# Designing a minibinder against a nuclear transport factor 2 family protein

The target is a nuclear transport factor 2 family protein from Alphaproteobacteria.

Target sequence: MLWPPRPVSPRHPLSPIGAPAPDPEAVMKSKAEILQSVIDVWCKDQDIDAVLEHLTEDVVWHYSAITQPPKVGHAGAREFLTAYKAKVRNPNWRIFRMAEAGNALFVEGVDSFDTADGHHVSVPYMGILEFEGERISAWRDYFDRGVADRGATGEALPDYALPLLDRKPVLSAS

Starting binder sequence: SERIEELRRQIAEVERQMRAILEEGGDPEASFIDSPPPSPDNPPSYQALRFLLERKQRELREALQ

Structure prediction before any mutation:
């Protein structure tokens, strides 16, 4: 009895196709390292131009959850950061947890600052940053806006929320 | 009492600020986060004022008990 030859199955693993080895000195920054850089330039100097260098030219920034249209491009991001800088003193932006999924970085953190009229505000939040190479191409911040609004009137976070701020951050200003 | 009079005065001022924002075409949905670009007069957002008003009204009710 004649058995046919085994059919040739397509092989999948991908074979190297002669691409040069990566340059061992060409080390790309991680998503966490990029976010750390943004935290540093914002918290130390509120340096808007330095923040923009980490954003793609076509960035889409949902800075206020889904409650407002996003800021688009460097012009949009600059508009938001300029307004925010005018209202905020002594930013203390901390990240407590992170997770990566594909081109995205998911974070849990707090945005803490003083208002120009002397109220201390802490806004717990979660965020999603999507990356194209070493630049942020999409940024979505999710939080309770009422926490920010109450804090801006001098209202403290409720006592049950305070332990969330005592956690050791994985990212904070250097 | 002096506390009740001060609370009434504070409530009236907050209500005046909220009305002034609306008379100037301001957004009653505006939050601290969404505030427009800075100006020489950088007033509180309408929503921040709304929460402040609610707090002062509660304090007045408690003081009148």
């Amino acid at each position: 009895m004649l058995w046919p030859p085994r059919p040739v199955s397509p092989r999948h693993p991908l074979s190297p196709i002669g691409a040069p080895a990566p340059d061992p000195e060409a080390v790309m920054k991680s998503k966490a390292e990029i976010l750390q850089s943004v935290i540093d330039v914002w918290c130390k100097d509120q340096d808007i131009d330095a923040v923009l260098e980490h954003l793609t030219e076509d960035v889409v920034w949902h800075y206020s959850a889904i409650t407002q249209p996003p800021k688009v491009g460097h012009a949009g991001a600059r508009e938001f950061l300029t307004a925010y800088k005018a209202k905020v003193r002594n930013p203390n932006w901390r990240i407590f947890r992170m997770a990566e999924a594909g081109n995205a970085l998911f974070v849990e953190g707090v945005d803490s600052f003083d208002t120009a009229d002397g109220h201390h505000v802490s806004v717990p939040y979660m965020g999603i940053l999507e990356f194209e190479g070493e630049r942020i191409s999409a940024w979505r911040d999710y939080f309770d806006r009422g926490v920010a609004d109450r804090g801006a009137t001098g209202e403290a976070l409720p006592d049950y929320a305070l332990p969330l701020l005592d956690r050791k951050p994985v990212l904070s200003a250097s | 009492s002096e506390r009740i009079e001060e609370l009434r005065r504070q409530i009236a001022e907050v209500e005046r600020q909220m009305r002034a924002i609306l008379e100037e075409g301001g957004d009653p949905e505006a939050s601290f986060i969404d505030s427009p670009p800075p100006s020489p007069d950088n007033p509180p957002s309408y929503q921040a004022l709304r929460f402040l008003l609610e707090r002062k009204q509660r304090e007045l009710r408690e003081a009148l008990q």

All structures and outcomes here are computed predictions, with no affinity measurements behind them.

## The second helix and the loop before it

Round 1 replaces Ala48→Ser in the binder's second helix and is predicted to improve binding. Alanine only grazes target Asp149 and Thr153, whereas serine hydrogen-bonds to Asp149. Binder Ser45 also gains a hydrogen bond to that aspartate, and binder Arg55 settles against target Glu155. A closer fit around Asp149 probably helps, and Ser48 joins the running best.

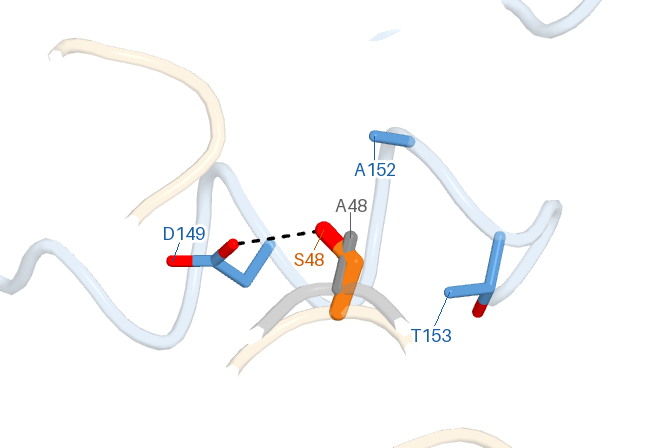
Ala48→Ser, with the old side chain gray, the new one orange, and target Asp149, Ala152 and Thr153 blue. These views use one predicted model apiece and draw its polar contacts as dashes; the discussion ignores those that don't recur across predictions.

In round 2, the loop replacement Pro36→Asp is computed to be favorable and is kept. Proline lies at the fringe of target Lys87, and aspartate only brushes Lys87 and Ala83, while binder Ser35 gains contact with target Tyr63. A negative charge near the lysine may help, though such light contacts leave the cause uncertain.

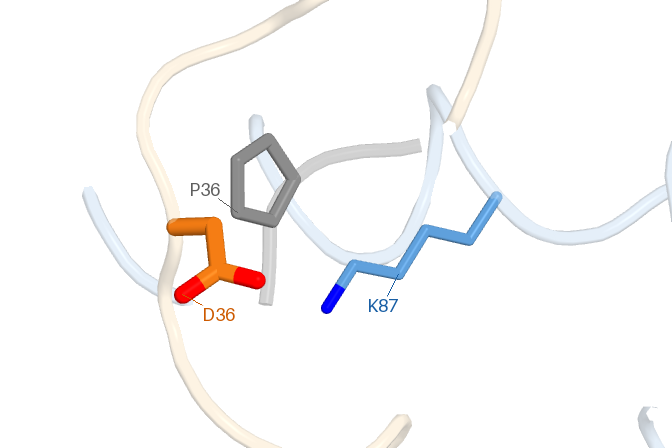
Pro36→Asp beside target Lys87.

Round 3 tries Ser48→Asp in the helix, which is predicted to impair binding severely. Serine hydrogen-bonds to the side chain and backbone of target Asp149, but the variant cannot be placed reliably on the target. Repulsion between neighboring carboxylates is a likely cause, and Ser48 stays.

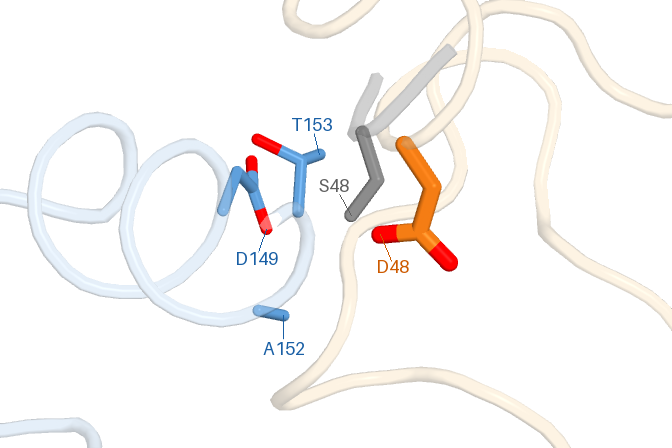
Ser48→Asp near target Asp149, Ala152 and Thr153.

## The center of the loop

Phe32→Ala, in round 4, is computed to be strongly unfavorable. The phenylalanine nestles among target Lys87, Phe113, Thr115, Asp149 and Ala152, and with alanine no dependable bound arrangement emerges. A methyl group presumably leaves too much of this pocket empty, so the running best keeps its ring.

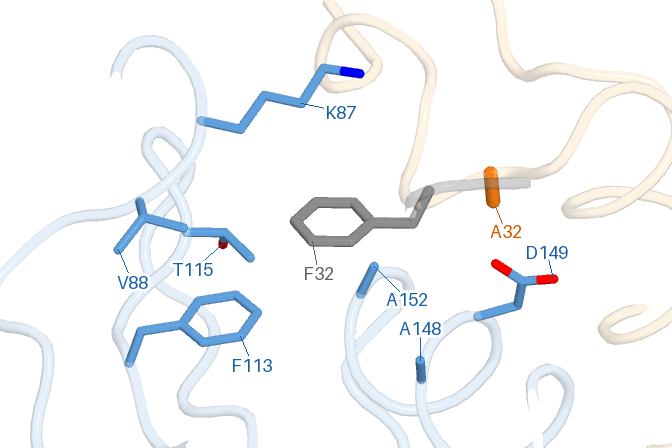
Phe32→Ala among target Lys87, Phe113, Thr115, Asp149 and Ala152.

Round 5 makes Ile33→Leu and is predicted to impair binding. Both side chains touch target Phe143 and Ala148, but leucine trades target Tyr63 and Ser64 for Tyr84, and binder Ser35 also loses its packing against Tyr63. Since the two isomers are similarly hydrophobic, shape seems to matter here. Leucine is not kept.

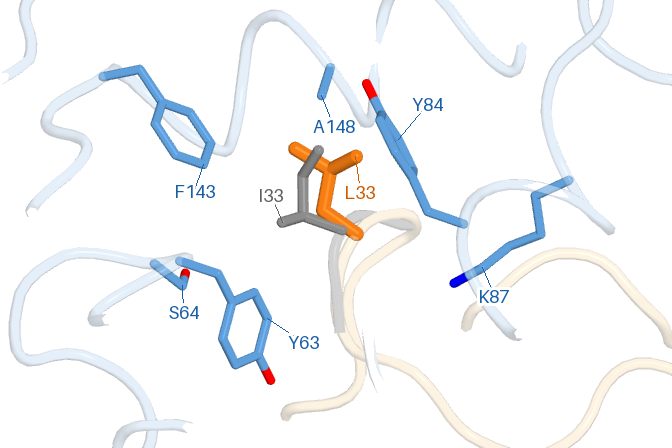
Ile33→Leu with target Tyr63, Ser64, Tyr84, Phe143 and Ala148.

For Asp34→Glu in round 6, the computed effect is highly unfavorable. Aspartate hydrogen-bonds to target Ser64 and Gln68 and forms a salt bridge with Arg145. Glutamate retains these partners and adds target Thr67 and Tyr63, but binder Ile33 loses target Ser64 and binder Ser35 loses Tyr63. The extra methylene may push the loop out of position, so that one residue gains contacts at its neighbors' expense. Asp34 remains.

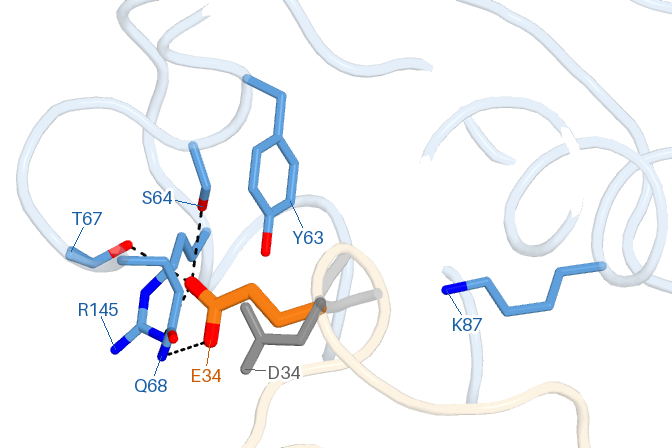
Asp34→Glu with target Tyr63, Ser64, Thr67, Gln68 and Arg145.

Round 7 introduces Ile33→Arg, predicted to impair binding greatly. Isoleucine's contacts with target Tyr63, Ser64, Phe143 and Ala148 give way to a complex too uncertain to interpret. A long, positively charged side chain is probably hard to bury here, especially near target Arg145. The replacement is dropped.

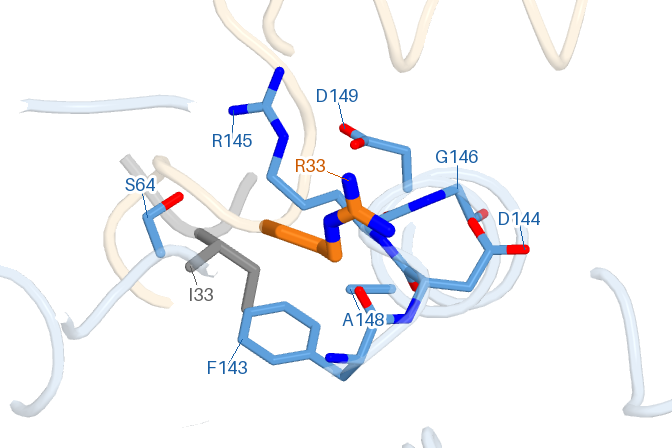
Ile33→Arg laid onto the earlier design's pose, near target Phe143, Arg145 and Ala148.

Round 8 pairs Ser35→Leu in the loop with Phe51→Tyr in the second helix, and the pair is computed to be very unfavorable. In the running best, Ser35 contacts target Tyr63 and hydrogen-bonds to target Lys71, while Phe51 lies across target Gly146, Asp149 and Arg150. The variant has no trustworthy placement. Leucine removes a hydroxyl and adds bulk, and tyrosine adds a hydroxyl to a packed ring. Either could be responsible, and neither is kept.

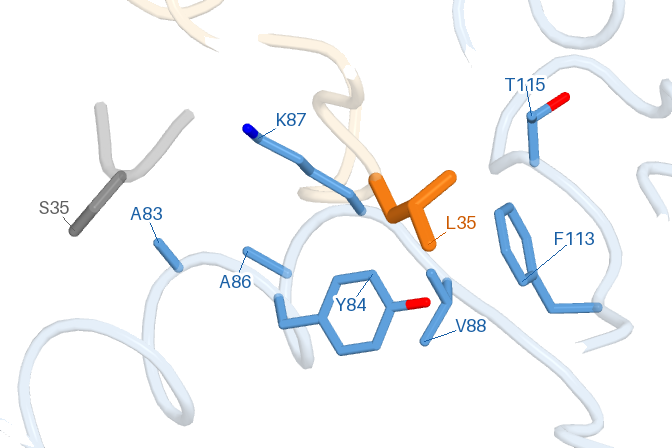
Ser35→Leu superimposed on the earlier design's pose, with target Ala83, Tyr84 and Lys87.

## The helix face and the start of the loop

In round 9, Leu52→His on the second helix is predicted to impair binding sharply. Histidine rests on target Thr153 just as leucine does, but the loop's contacts shift: binder Ile33 and Asp34 both lose target Ser64, and a backbone hydrogen bond to target Lys87 passes from Asp34 to Ile33. The polar ring may suit this spot less well, though the local contacts do not explain so large a loss. Leu52 stays.

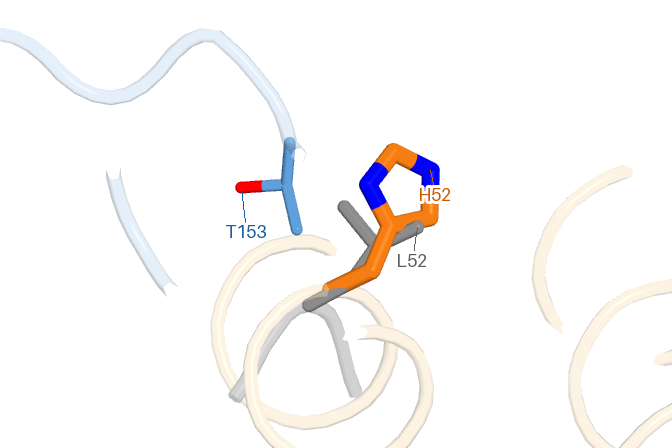
Leu52→His against target Thr153.

Round 10 combines Glu29→Val in the loop with Arg55→Glu in the helix and is computed to be strongly unfavorable. Glu29 makes a backbone hydrogen bond with target Arg145, while Arg55 hydrogen-bonds to target Thr153 and pairs with Glu155. After the replacements, the binder's position is unresolved. Reversing the charge opposite Glu155 is a plausible cause, but losing an acid near Arg145 could also matter. Both are discarded.

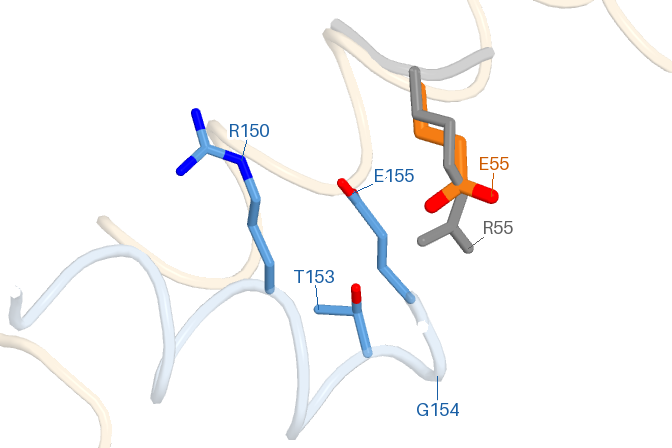
Arg55→Glu near target Arg150, Thr153 and Glu155.

With Ile33→Gln, round 11 is predicted to impair binding substantially. Of isoleucine's packing partners, glutamine keeps only target Phe143. Binder Ser31 also loses its hydrogen bond to target Asp149, although binder Phe32 gains target Ala148. A flexible amide appears to be a poor substitute for hydrophobic surface, and the running best is unchanged.

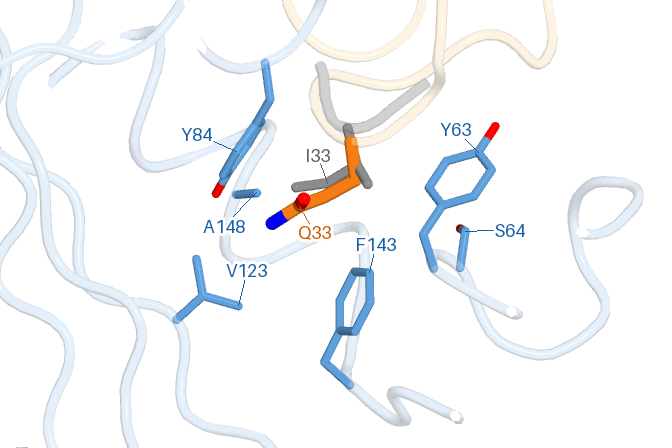
Ile33→Gln among target Tyr63, Ser64, Phe143 and Ala148.

Round 12 tests Ser31→His in the loop, computed to be highly unfavorable. Serine hydrogen-bonds to target Asp149, whereas the histidine variant yields no credible complex and is set aside. The site may have room for a small hydroxyl but not for an imidazole ring.

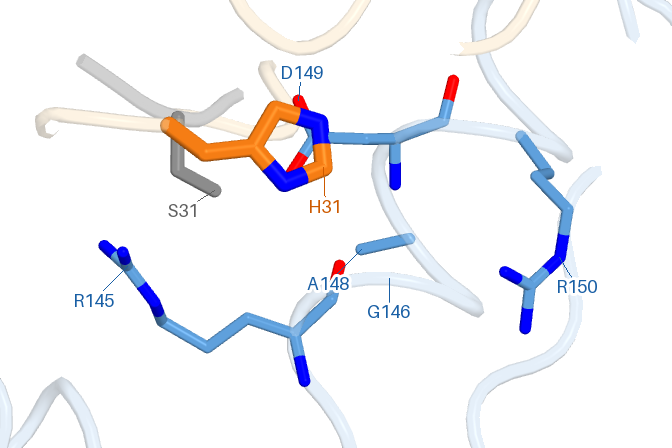
Ser31→His overlaid on the earlier design's pose, beside target Arg145, Gly146 and Asp149.

## Around target Asp149, Arg145 and Lys87

Round 13 places Ser48→Pro in the helix and is computed to be roughly neutral, so serine stays. Proline gives up the hydrogen bonds to target Asp149 and packs against it instead. The loop adjusts too, with binder Pro37 gaining target Ala86 and binder Phe32 losing its packing on Asp149. Serine's hydrogen bonds therefore seem dispensable when another compact, uncharged residue fits closely.

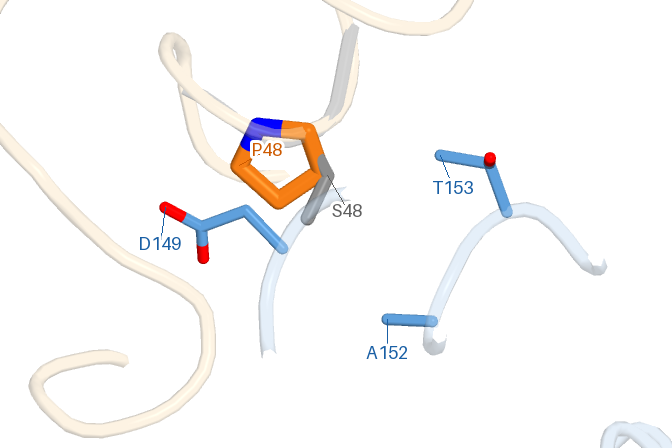
Ser48→Pro beside target Asp149, Ala152 and Thr153.

Asp34→Val, the loop replacement of round 14, is predicted to impair binding severely. Valine's side chain can supply neither aspartate's hydrogen bonds to target Ser64 and Gln68 nor its salt bridge to Arg145, and the variant finds no convincing position. A branched hydrocarbon probably suits this polar patch poorly, and Asp34 is retained.

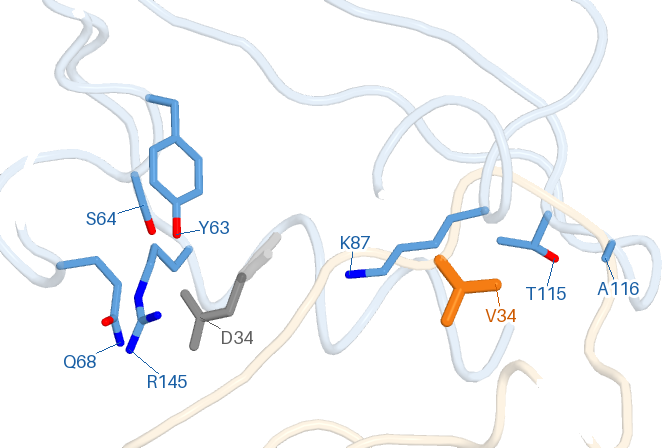
Asp34→Val laid onto the earlier design's pose, with target Ser64, Gln68 and Arg145.

In round 15, Asp36→Gln in the loop is computed to be unfavorable. Both residues only skim target Lys87. The loop's contacts with that lysine rearrange, and binder Glu29 and Ser35 lose backbone hydrogen bonds to target Arg145 and Tyr63, respectively. Aspartate, which stays, has now outperformed both proline and glutamine, consistent with a longer-range attraction to the lysine.

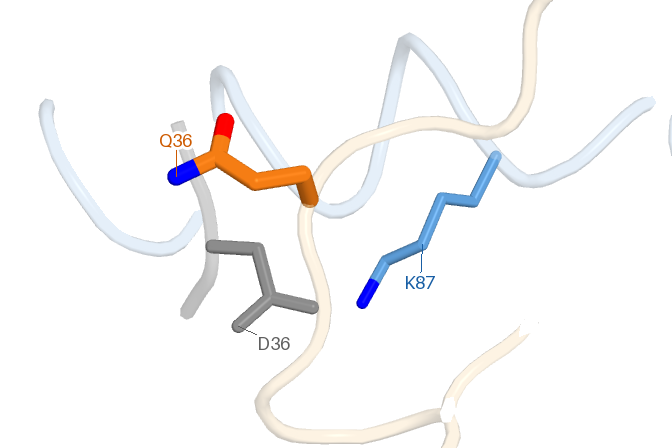
Asp36→Gln next to target Lys87.

Round 16 makes two loop replacements, Ile33→Tyr and Pro44→Lys, which together are predicted to improve binding. Tyrosine keeps target Phe143 and Ala148, exchanges Tyr63 and Ser64 for Tyr84 and Val123, and hydrogen-bonds to target Asp111. Where proline has no lasting contact, Lys44 forms a salt bridge with target Asp117. Binder Phe32 also shifts its packing from target Thr115 and Asp149 to Ala148. The tyrosine may fill the hydrophobic site while satisfying a polar group, and the lysine may add an anchor, but their contributions cannot be separated. Both enter the running best.

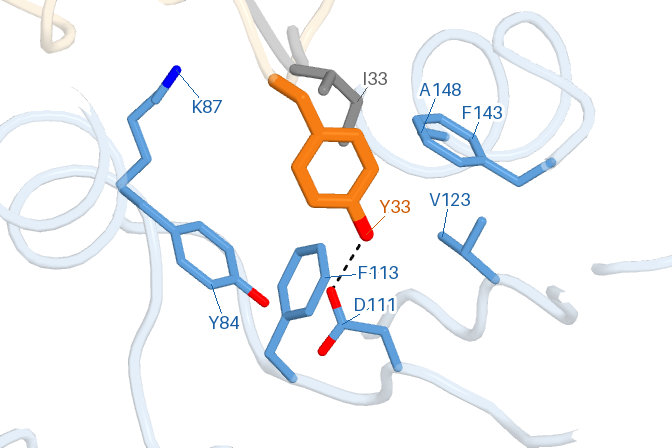
Ile33→Tyr among target Tyr84, Asp111, Val123, Phe143 and Ala148.

Pro37→Glu and Asn42→Gln, both in the loop, leave predicted binding about the same in round 17. Glutamate lies against target Ala83 and Ala86 as proline does, and neither residue at binder position 42 engages the target consistently. Binder Pro38 gains contact with target Ala86. The largely preserved contacts may explain the tolerance, and neither replacement is carried forward.

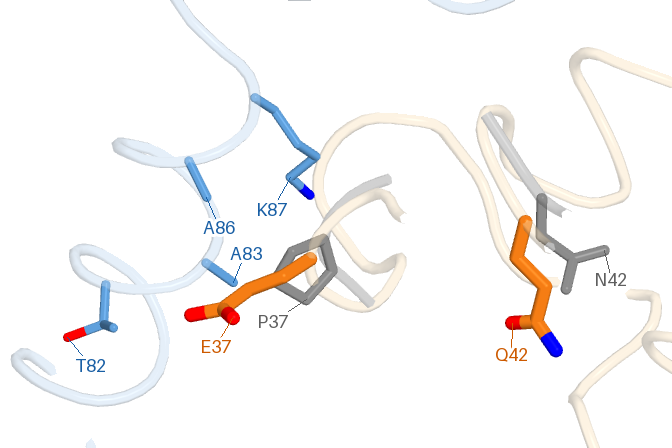
Pro37→Glu and Asn42→Gln, with target Thr82, Ala83, Ala86 and Lys87.

Round 18 tries Asp34→Gln, which is computed to be unfavorable. Glutamine still touches target Gln68, adds Tyr63 and hydrogen-bonds to Thr67, but it lacks aspartate's hydrogen bond to Gln68 and salt bridge to target Arg145. The lost charge probably contributes, although the earlier glutamate result suggests that length matters too. Aspartate stays.

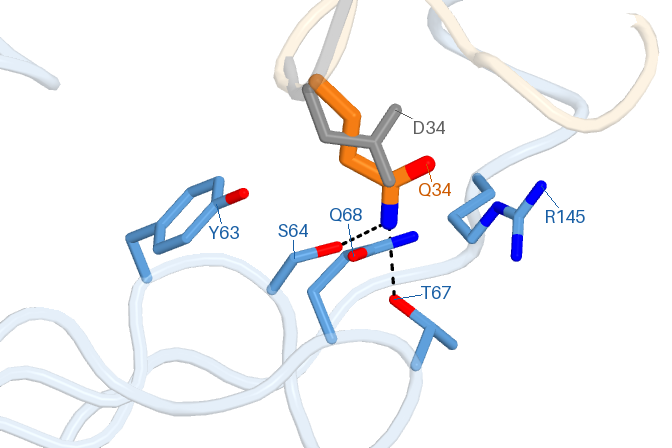
Asp34→Gln with target Tyr63, Thr67, Gln68 and Arg145.

## The whole interface

The overall best design comes from round 16 and carries Ile33→Tyr, Pro36→Asp, Pro44→Lys and Ala48→Ser. It is predicted to bind far better than the starting design, and its interface is modelled with confidence.

Final binder sequence: SERIEELRRQIAEVERQMRAILEEGGDPEASFYDSDPPSPDNPKSYQSLRFLLERKQRELREALQ

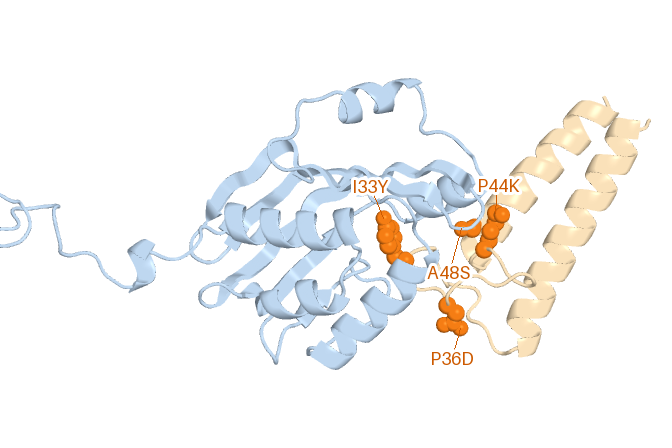
The final complex, with the target pale blue, the binder pale orange and the side chains that differ from the start as orange spheres.

The predictions favor a binder loop with closely fitted side chains at positions 31 to 34. Small, polar Ser31 reaches target Asp149, and aromatic Phe32 sits among target Lys87, Val88, Phe113 and Ala152. Position 33 favors well-shaped hydrophobic bulk against target Phe143 and Ala148: isoleucine, or tyrosine reaching target Asp111, tested only alongside binder Lys44. Position 34 favors aspartate's short acidic side chain opposite target Arg145. Farther along the binder loop, an acid is preferred at 36, Lys44 pairs with target Asp117, and positions 37 and 42 appear more tolerant.

On the binder's second helix, the predictions favor serine or proline at 48 beside target Asp149. They also favor retaining Phe51 and Leu52 for packing and Arg55 opposite target Glu155, although Phe51 and Arg55 are changed only alongside other replacements. They argue against an acid at 48, histidine at 31 or 52, removing the ring at 32, leucine, glutamine or arginine at 33, and a longer or nonpolar side chain at 34.